The starting design was a nanobody modelled against a DUF3846 domain-containing protein from Microbacterium sp. ASV81.

Target sequence: MGQMVRCIVIPRDGNGTPRIQELDGIRDFQKVTGGWLEPIDLPALAVTIWVNEASERDRSRFNSRATALWWFYSTRMHRQRFILGDVVLTGDDNGEVGAEVPDDIIQGMLTPHEFVIQVSLEGDELWRNTPVCFDNIFDAIQWCMLVASTVRPGPGFRITSTV

Starting nanobody: QVQLQESGGGLVQAGGSLRLSCAASGRTSGTFIMGWFRQAPGTEREFVAAIFWDNGRAYYADSVKGRFTISIDKAKNTVYLQMNSLKPEDTAVYYCAALAASSSGGLEVYWGQGTQVTVSS

Predicted complex (target, then binder):
Amino acid sequence: MGQMVRCIVIPRDGNGTPRIQELDGIRDFQKVTGGWLEPIDLPALAVTIWVNEASERDRSRFNSRATALWWFYSTRMHRQRFILGDVVLTGDDNGEVGAEVPDDIIQGMLTPHEFVIQVSLEGDELWRNTPVCFDNIFDAIQWCMLVASTVRPGPGFRITSTV
Amino acid sequence: QVQLQESGGGLVQAGGSLRLSCAASGRTSGTFIMGWFRQAPGTEREFVAAIFWDNGRAYYADSVKGRFTISIDKAKNTVYLQMNSLKPEDTAVYYCAALAASSSGGLEVYWGQGTQVTVSS
């Protein structure tokens, strides 16, 4: 029996709740994703997203939350691809399985929070609340991406918790 | 790649109602979020409401919460904005927007042409 690893599963179905799940190695990851695995590293969060290697073939399985997470926190130009299907989120272990998802990621993604988006105007170090609050980080990320894209050299954005 | 067409704007008395529609066409797979923004003369474009494509969750600016309702009909690829209890301050050009992945990669926001809403006192 291998070592169980605490992971977050982000379902493709938008009505499905991201959840903690204990998974035993690559075979369990493959059961979640439905095929051979590809790692996507997000160093800024110290996590890896495990996706189906063939995911770009069927856009009807678009995973908006996983894709938004990837694009918002990525510093590389991987935006020619979508994440399709259910995914597994683990801690970052240089592309290896076995690292547990960090506790602060679990708290930020799965614990009910009130997320407030703050904006800083260009040349201004003062952060101001926007008029919108969110009860989960994924909705906040997607909203930030929409609003940031509507402004030319855009203001800075950050996501904070009020509780 | 995504085309947005607004309709439903017009002139209405304060306290009245209007329903805006935004029909999306083209390659709509890979859409994250759709929403409404508005711009009055001499002001910056401001967020009004947004709805998430995959789960139907909606969020509103404080100034319209309780009066406006955003909804989606995925079968028709159409987003609606029901505007009730309209005030003269709601007078603006209303724009539909969609955040979606483009076929060439990258993140794109697609805009409609805008529809005028005028609320008279």
């Amino acid at each position: 029996m291998g070592q169980m690893v605490r992971c977050i599963v982000i379902p493709r179905d938008g009505n499905g709740t991201p959840r903690i799940q204990e998974l035993d190695g690559i075979r369990d990851f493959q059961k979640v994703t439905g095929g051979w695995l590809e790692p996507i590293d997000l160093p800024a969060l110290a996590v890896t997203i495990w996706v189906n290697e063939a995911s770009e073939r069927d856009r009807s399985r678009f995973n908006s939350r996983a894709t938004a997470l990837w694009w918002f926190y990525s510093t590389r130009m991987h935006r020619q691809r979508f994440i399709l299907g259910d995914v597994v989120l683990t801690g970052d272990d240089n592309g290896e399985v076995g690292a547990e998802v960090p506790d602060d990621i679990i708290q930020g993604m799965l614990t009910p929070h009130e997320f407030v988006i703050q904006v800083s105007l260009e040349g201004d170090e003062l952060w101001r609340n926007t008029p919108v609050c969110f009860d989960n980080i994924f909705d906040a990320i997607q909203w930030c991406m929409l609003v940031a894209s509507t402004v030319r050299p855009g203001p800075g954005f950050r996501i904070t918790s009020t509780v | 790649q995504v085309q947005l067409q607004e309709s439903g704007g017009g002139l209405v008395q304060a306290g009245g109602s209007l329903r805006l529609s935004c029909a999306a066409s083209g390659r709509t797979s890979g859409t994250f979020i759709m929403g409404w923004f508005r711009q009055a003369p001499g002001t910056e474009r401001e967020f009004v409401a947004a709805i998430f494509w995959d789960n139907g969750r909606a969020y509103y600016a404080d100034s319209v919460k309780g009066r406006f309702t955003i909804s989606i009909d995925k079968a028709k690829n159409t987003v609606y904005l029901q505007m009730n209890s309209l005030k003269p301050e709601d007078t603006a050009v209303y724009y539909c927007a969609a955040l979606a992945a483009s076929s060439s990669g990258g993140l794109e926001v697609y805009w409609g042409q805008g529809t005028q809403v005028t609320v008279s006192s």

Residues are numbered sequentially along each chain, without an antibody numbering scheme. The nanobody lay across two helical stretches of the target, around W71 and L146, and their neighboring loops. CDR1 and CDR3 reached both stretches, CDR2 met the acidic target residues D135 and D139, and framework aromatics covered target W143, L146 and T150. All structures, and the effect of every mutation, came from computational prediction rather than measurement. Mutations always refer to the nanobody.

The first variant, G106R, replaced a CDR3 glycine that grazed target W71 and R79. Owing to this mutation, the complex was predicted to strengthen, and the variant became the running best. The arginine only brushed target W71 and Q80, although nanobody S29 gained a hydrogen bond to target R59. The local contacts did not explain the improvement.

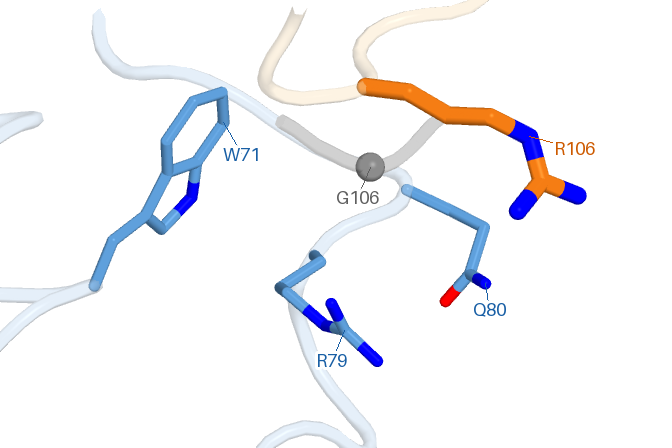
G106R near target W71, R79 and Q80, with the old side chain gray, the new one orange and target residues blue. The close-ups each come from a single predicted structure, whose polar contacts are dashed; only those that persist from model to model count as bonds in the text.

N55S shortened a CDR2 residue in light contact with target G14 and N15. Judged against the running best, it conferred essentially no change in predicted binding and was not kept. Serine skimmed the same loop, suggesting that the amide had contributed little.

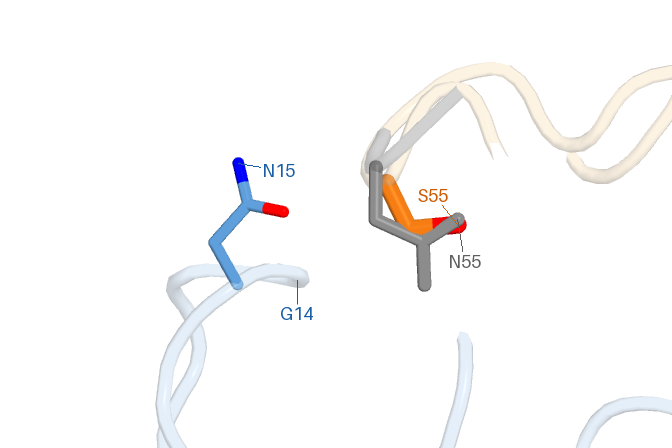
N55S beside target G14 and N15.

G30L added a side chain in CDR1, where glycine had scarcely reached target F62. Predicted affinity improved, and the mutation was carried forward. Leucine nestled against target R59, F62 and F82, while nanobody F32 gained contact with target M145. Covering the aromatic patch probably outweighed the loss of the hydrogen bond from nanobody S29.

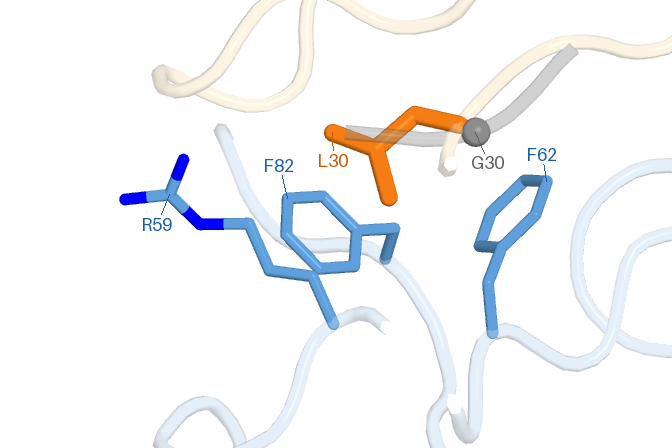
G30L with target R59, F62 and F82.

T31I+L99N altered a CDR1 threonine at the edge of target F62 and a CDR3 leucine resting on target M145 and L146. The predicted effect on binding was favorable, and both mutations joined the running best. I31 remained peripheral, whereas N99 stayed against target L146 and hydrogen-bonded to its backbone and to target S149. These bonds offered a plausible explanation, but neither mutation was tested alone.

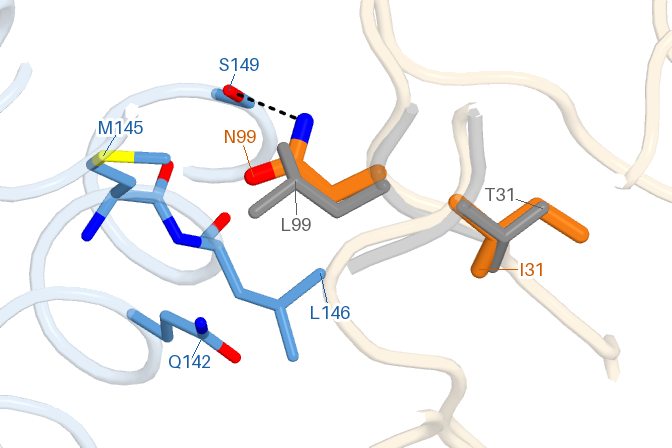
T31I+L99N, shown with target Q142, M145, L146 and S149.

L30I substituted an isomer for the CDR1 leucine lying against target R59, F62 and F82. The modelled complex weakened sharply, and leucine was retained. Isoleucine reached the same residues, but the pose shifted and nanobody F32 lost target A68 and W71. Branching next to the backbone may have fitted the patch poorly, so hydrophobicity alone appeared insufficient.

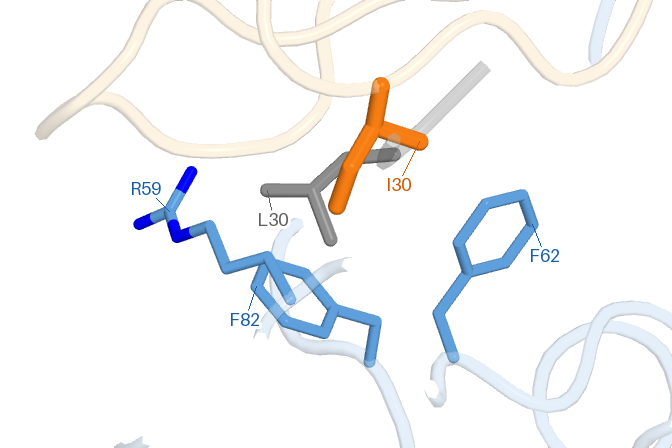
L30I with target R59, F62 and F82.

S102W enlarged a CDR3 serine that lightly touched target F82. Relative to the running best, it greatly diminished predicted binding and was discarded. Tryptophan merely grazed target R79, and nanobody N99 lost its hydrogen bonds. The bulky ring may have disturbed CDR3 without finding a surface to cover.

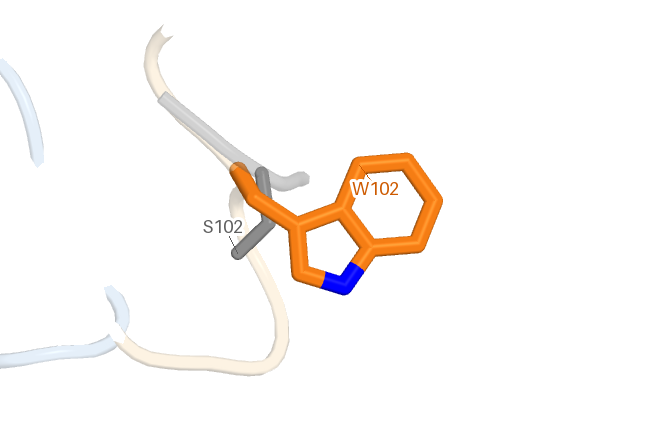
S102W, with no target residue close enough to be drawn.

L107Y exchanged a CDR3 leucine seated against target W71 and M145. Predicted affinity worsened, and the mutation was dropped. Tyrosine left both partners and only brushed target A148, while the hydrogen bonds of nanobody N99 again disappeared. The site seemed to suit a compact aliphatic side chain better than a long, polar-tipped ring.

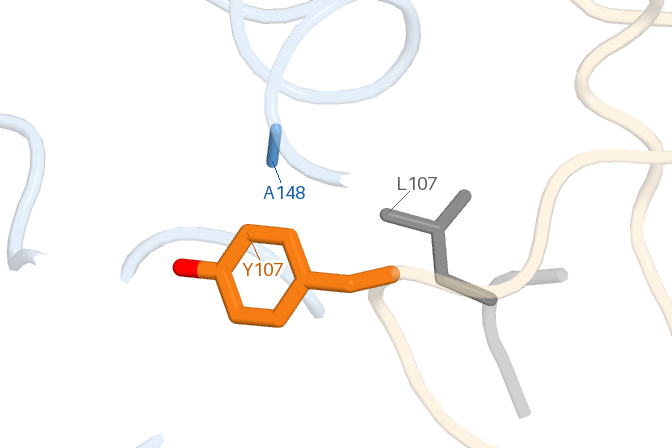
L107Y near target A148, with the old binder laid onto the new pose.

L30S placed a small polar residue where the CDR1 leucine met target R59, F62 and F82. The computed effect on binding was strongly unfavorable, and the running best stood. Serine reached only target F62, probably leaving much of the patch uncovered. Together with isoleucine and the original glycine, this suggested a need for both the size and the shape of leucine.

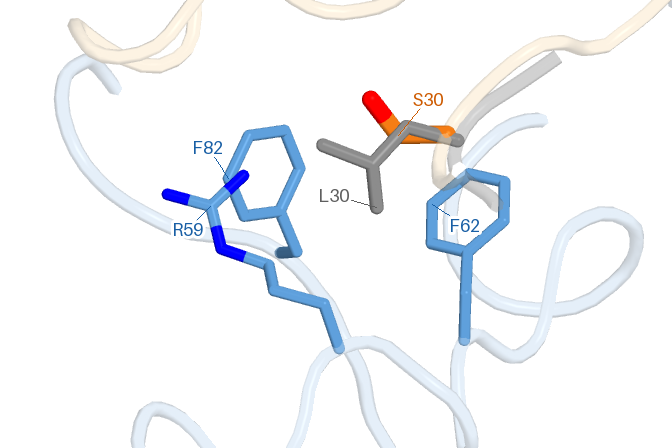
L30S with target R59, F62 and F82.

S29T+F32L changed two CDR1 residues: S29 rested on target R59, and F32 sat among target F62, S64, T67, A68, W71, Q142 and M145. With these mutations, the complex was predicted to weaken greatly, and neither was kept. T29 made no steady contact, and L32 retained only target F62. Losing the ring that bridged both helical stretches was the likelier cause, although the pairing left this unresolved.

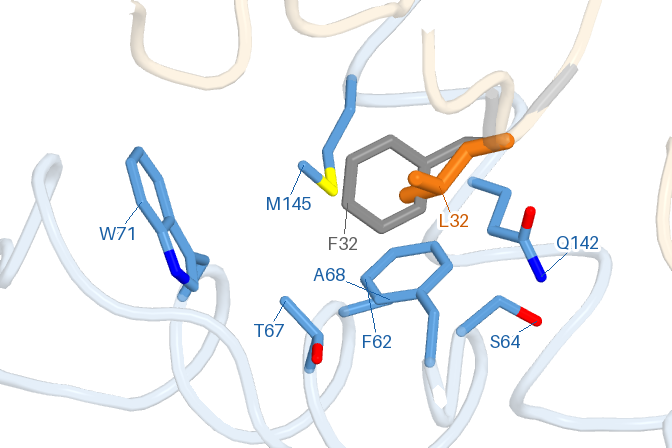
F32L with target F62, S64, T67, A68, W71, Q142 and M145.

I33E introduced a charge at a CDR1 position that leaned on target L146. Against the running best, it conferred much weaker predicted binding and was set aside. Glutamate touched target Q142 and L146 but formed no salt bridge, and nanobody N99 moved its backbone hydrogen bond from target L146 to M145. An uncompensated carboxylate beside a hydrophobic surface was probably costly.

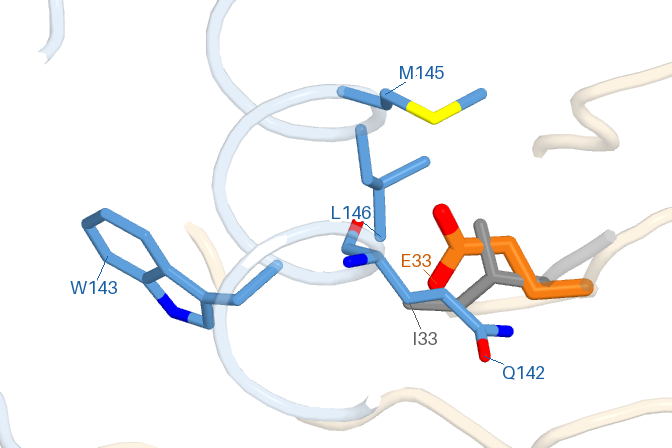
I33E with target Q142, W143, M145 and L146.

F52L removed a CDR2 ring that contacted target F134, D139 and Q142. Predicted affinity was maintained, so the running best was unchanged. Leucine lost target F134 but kept the other partners, and nanobody R57 gained a salt bridge to target D135. An aromatic side chain appeared dispensable here.

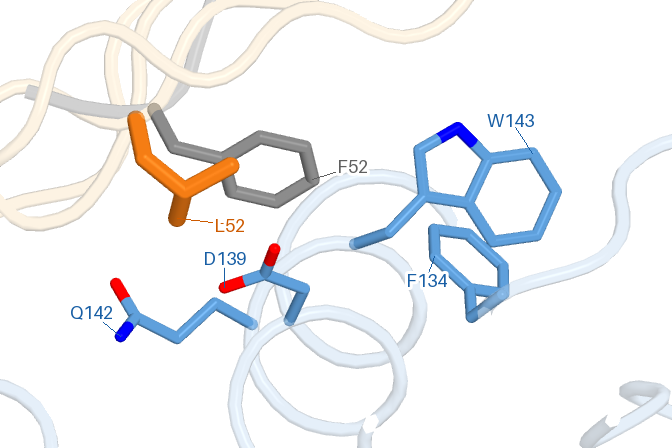
F52L with target F134, D139, Q142 and W143.

S104Q lengthened a CDR3 serine on the fringe of target R81. Its predicted effect on binding was neutral, and it was not adopted. Glutamine only skimmed target Q80 and R81, consistent with a position at the rim of the interface.

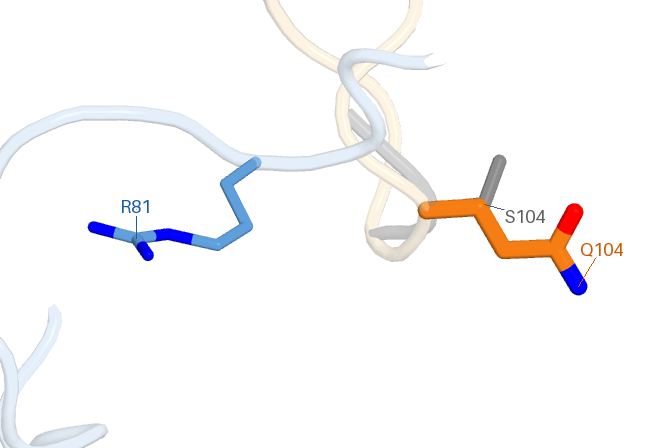
S104Q near target R81.

F52M put a flexible side chain in place of the CDR2 ring against target F134, D139 and Q142. The modelled complex held about as before, and phenylalanine stayed. Like leucine, methionine kept contact with target D139 and Q142, suggesting that several sizeable hydrophobic residues could serve.

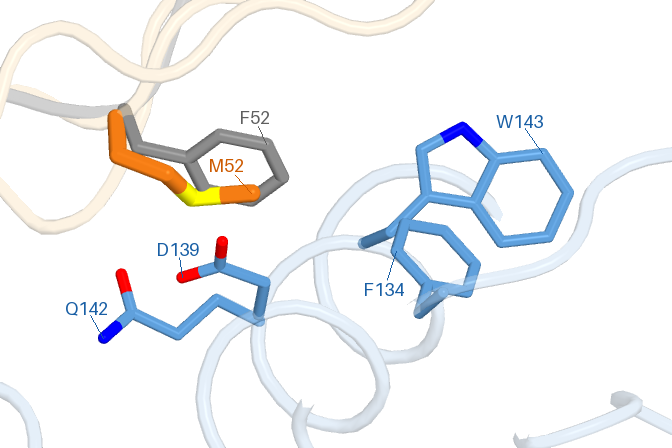
F52M with target F134, D139, Q142 and W143.

L30G+R57K removed the CDR1 leucine from target R59, F62 and F82 and replaced the CDR2 arginine that formed a salt bridge with target D139. Compared with the running best, the pair severely diminished predicted binding and was rejected. No reliable binding arrangement emerged, so new contacts could not be assigned. Losing leucine probably contributed, given the earlier variants at that position, but the effect of lysine remained unknown.

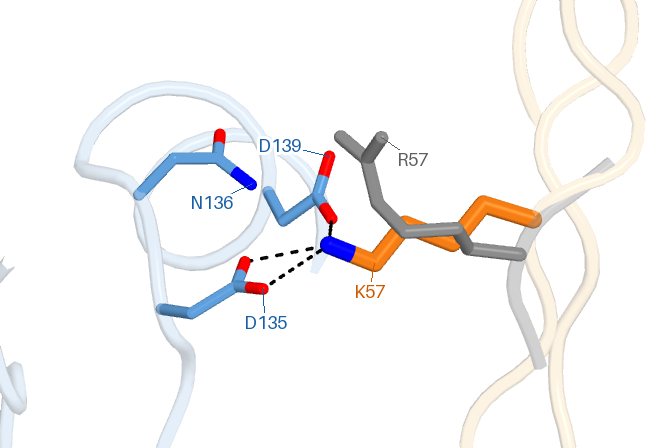
R57K with target D135, N136 and D139.

Y59P replaced a CDR2 tyrosine lying against target V132, F134 and W143. Predicted affinity stayed about level, and the mutation was not carried forward. Proline still met target F134 and W143, so its small nonpolar ring may have supplied enough of the contact.

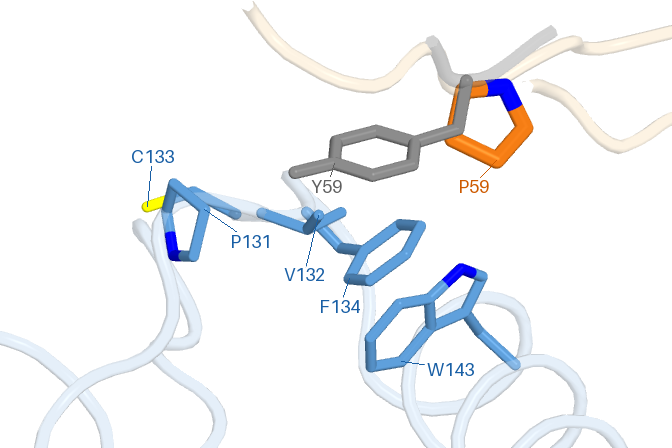
Y59P with target P131, V132, C133, F134 and W143.

I33L+D54Y altered the CDR1 isoleucine on target L146 and a CDR2 aspartate that touched target G14 and hydrogen-bonded to target S64. The predicted effect was strongly unfavorable, and both were discarded. L33 contacted target Q142 and L146. Y54 reached target G14, R65 and Q142 and hydrogen-bonded to target D139, but the bond to S64 was gone. That loss, crowding by tyrosine or the changed shape at position 33 could each have been responsible.

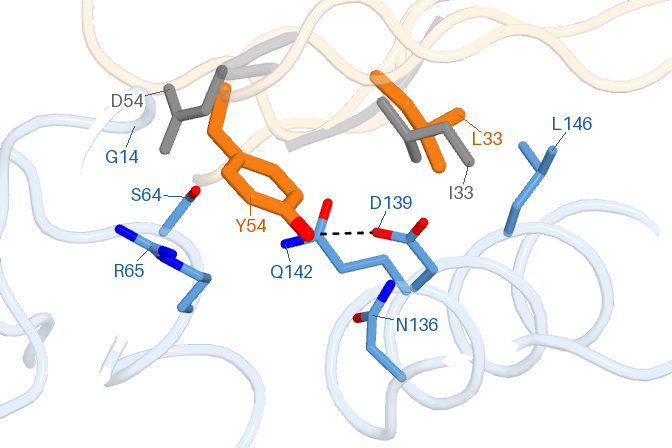
I33L+D54Y with target G14, S64, R65, N136, D139, Q142 and L146.

S104Y placed an aromatic ring at the CDR3 serine that grazed target R81. The complex was predicted to remain about as stable, and serine was kept. Tyrosine, like glutamine, only brushed target Q80 and R81, again suggesting a tolerant peripheral site.

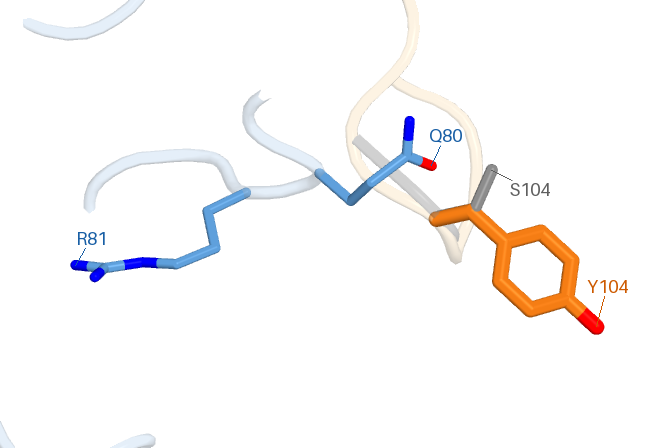
S104Y near target Q80 and R81.

The best design overall was G30L+T31I+L99N+G106R. Its predicted binding was far better than that of the starting design, and its interface was modelled with confidence.

Final nanobody: QVQLQESGGGLVQAGGSLRLSCAASGRTSLIFIMGWFRQAPGTEREFVAAIFWDNGRAYYADSVKGRFTISIDKAKNTVYLQMNSLKPEDTAVYYCAANAASSSGRLEVYWGQGTQVTVSS

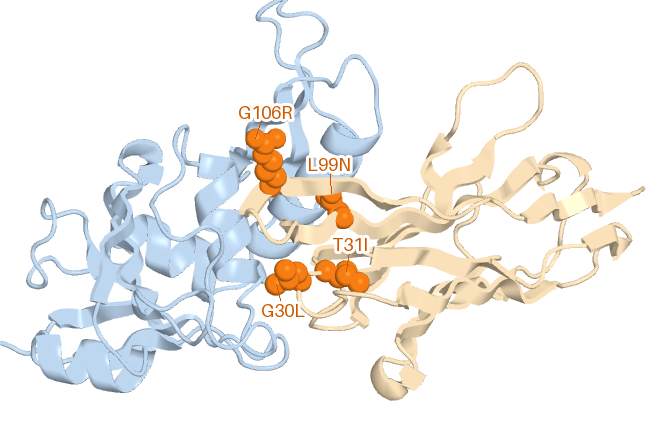
The final complex, with the target pale blue, the nanobody pale orange and side chains that differ from the start as orange spheres.

Overall, the predictions favored a closely fitted hydrophobic core: leucine at nanobody position 30 against target R59, F62 and F82, phenylalanine at 32 between the helical stretches, isoleucine at 33 on target L146, and leucine at 107 against target W71 and M145. Framework F37 and W111, which were never varied, extended this surface to target T150. The favored design also had polar partners, with N99 bonding to the target L146 backbone and S149, D54 to target S64, and R57 to target D139. Evidence for positions 32, 54, 57 and 99, as for I31, came only from paired mutations, while R106 helped without a clear structural reason. Position 52 accepted other sizeable hydrophobic residues, 59 accepted proline, and the peripheral positions 55 and 104 tolerated the substitutions tried. The predictions argued against a small or β-branched residue at 30, a negative charge at 33, and bulky aromatics at 102 or 107.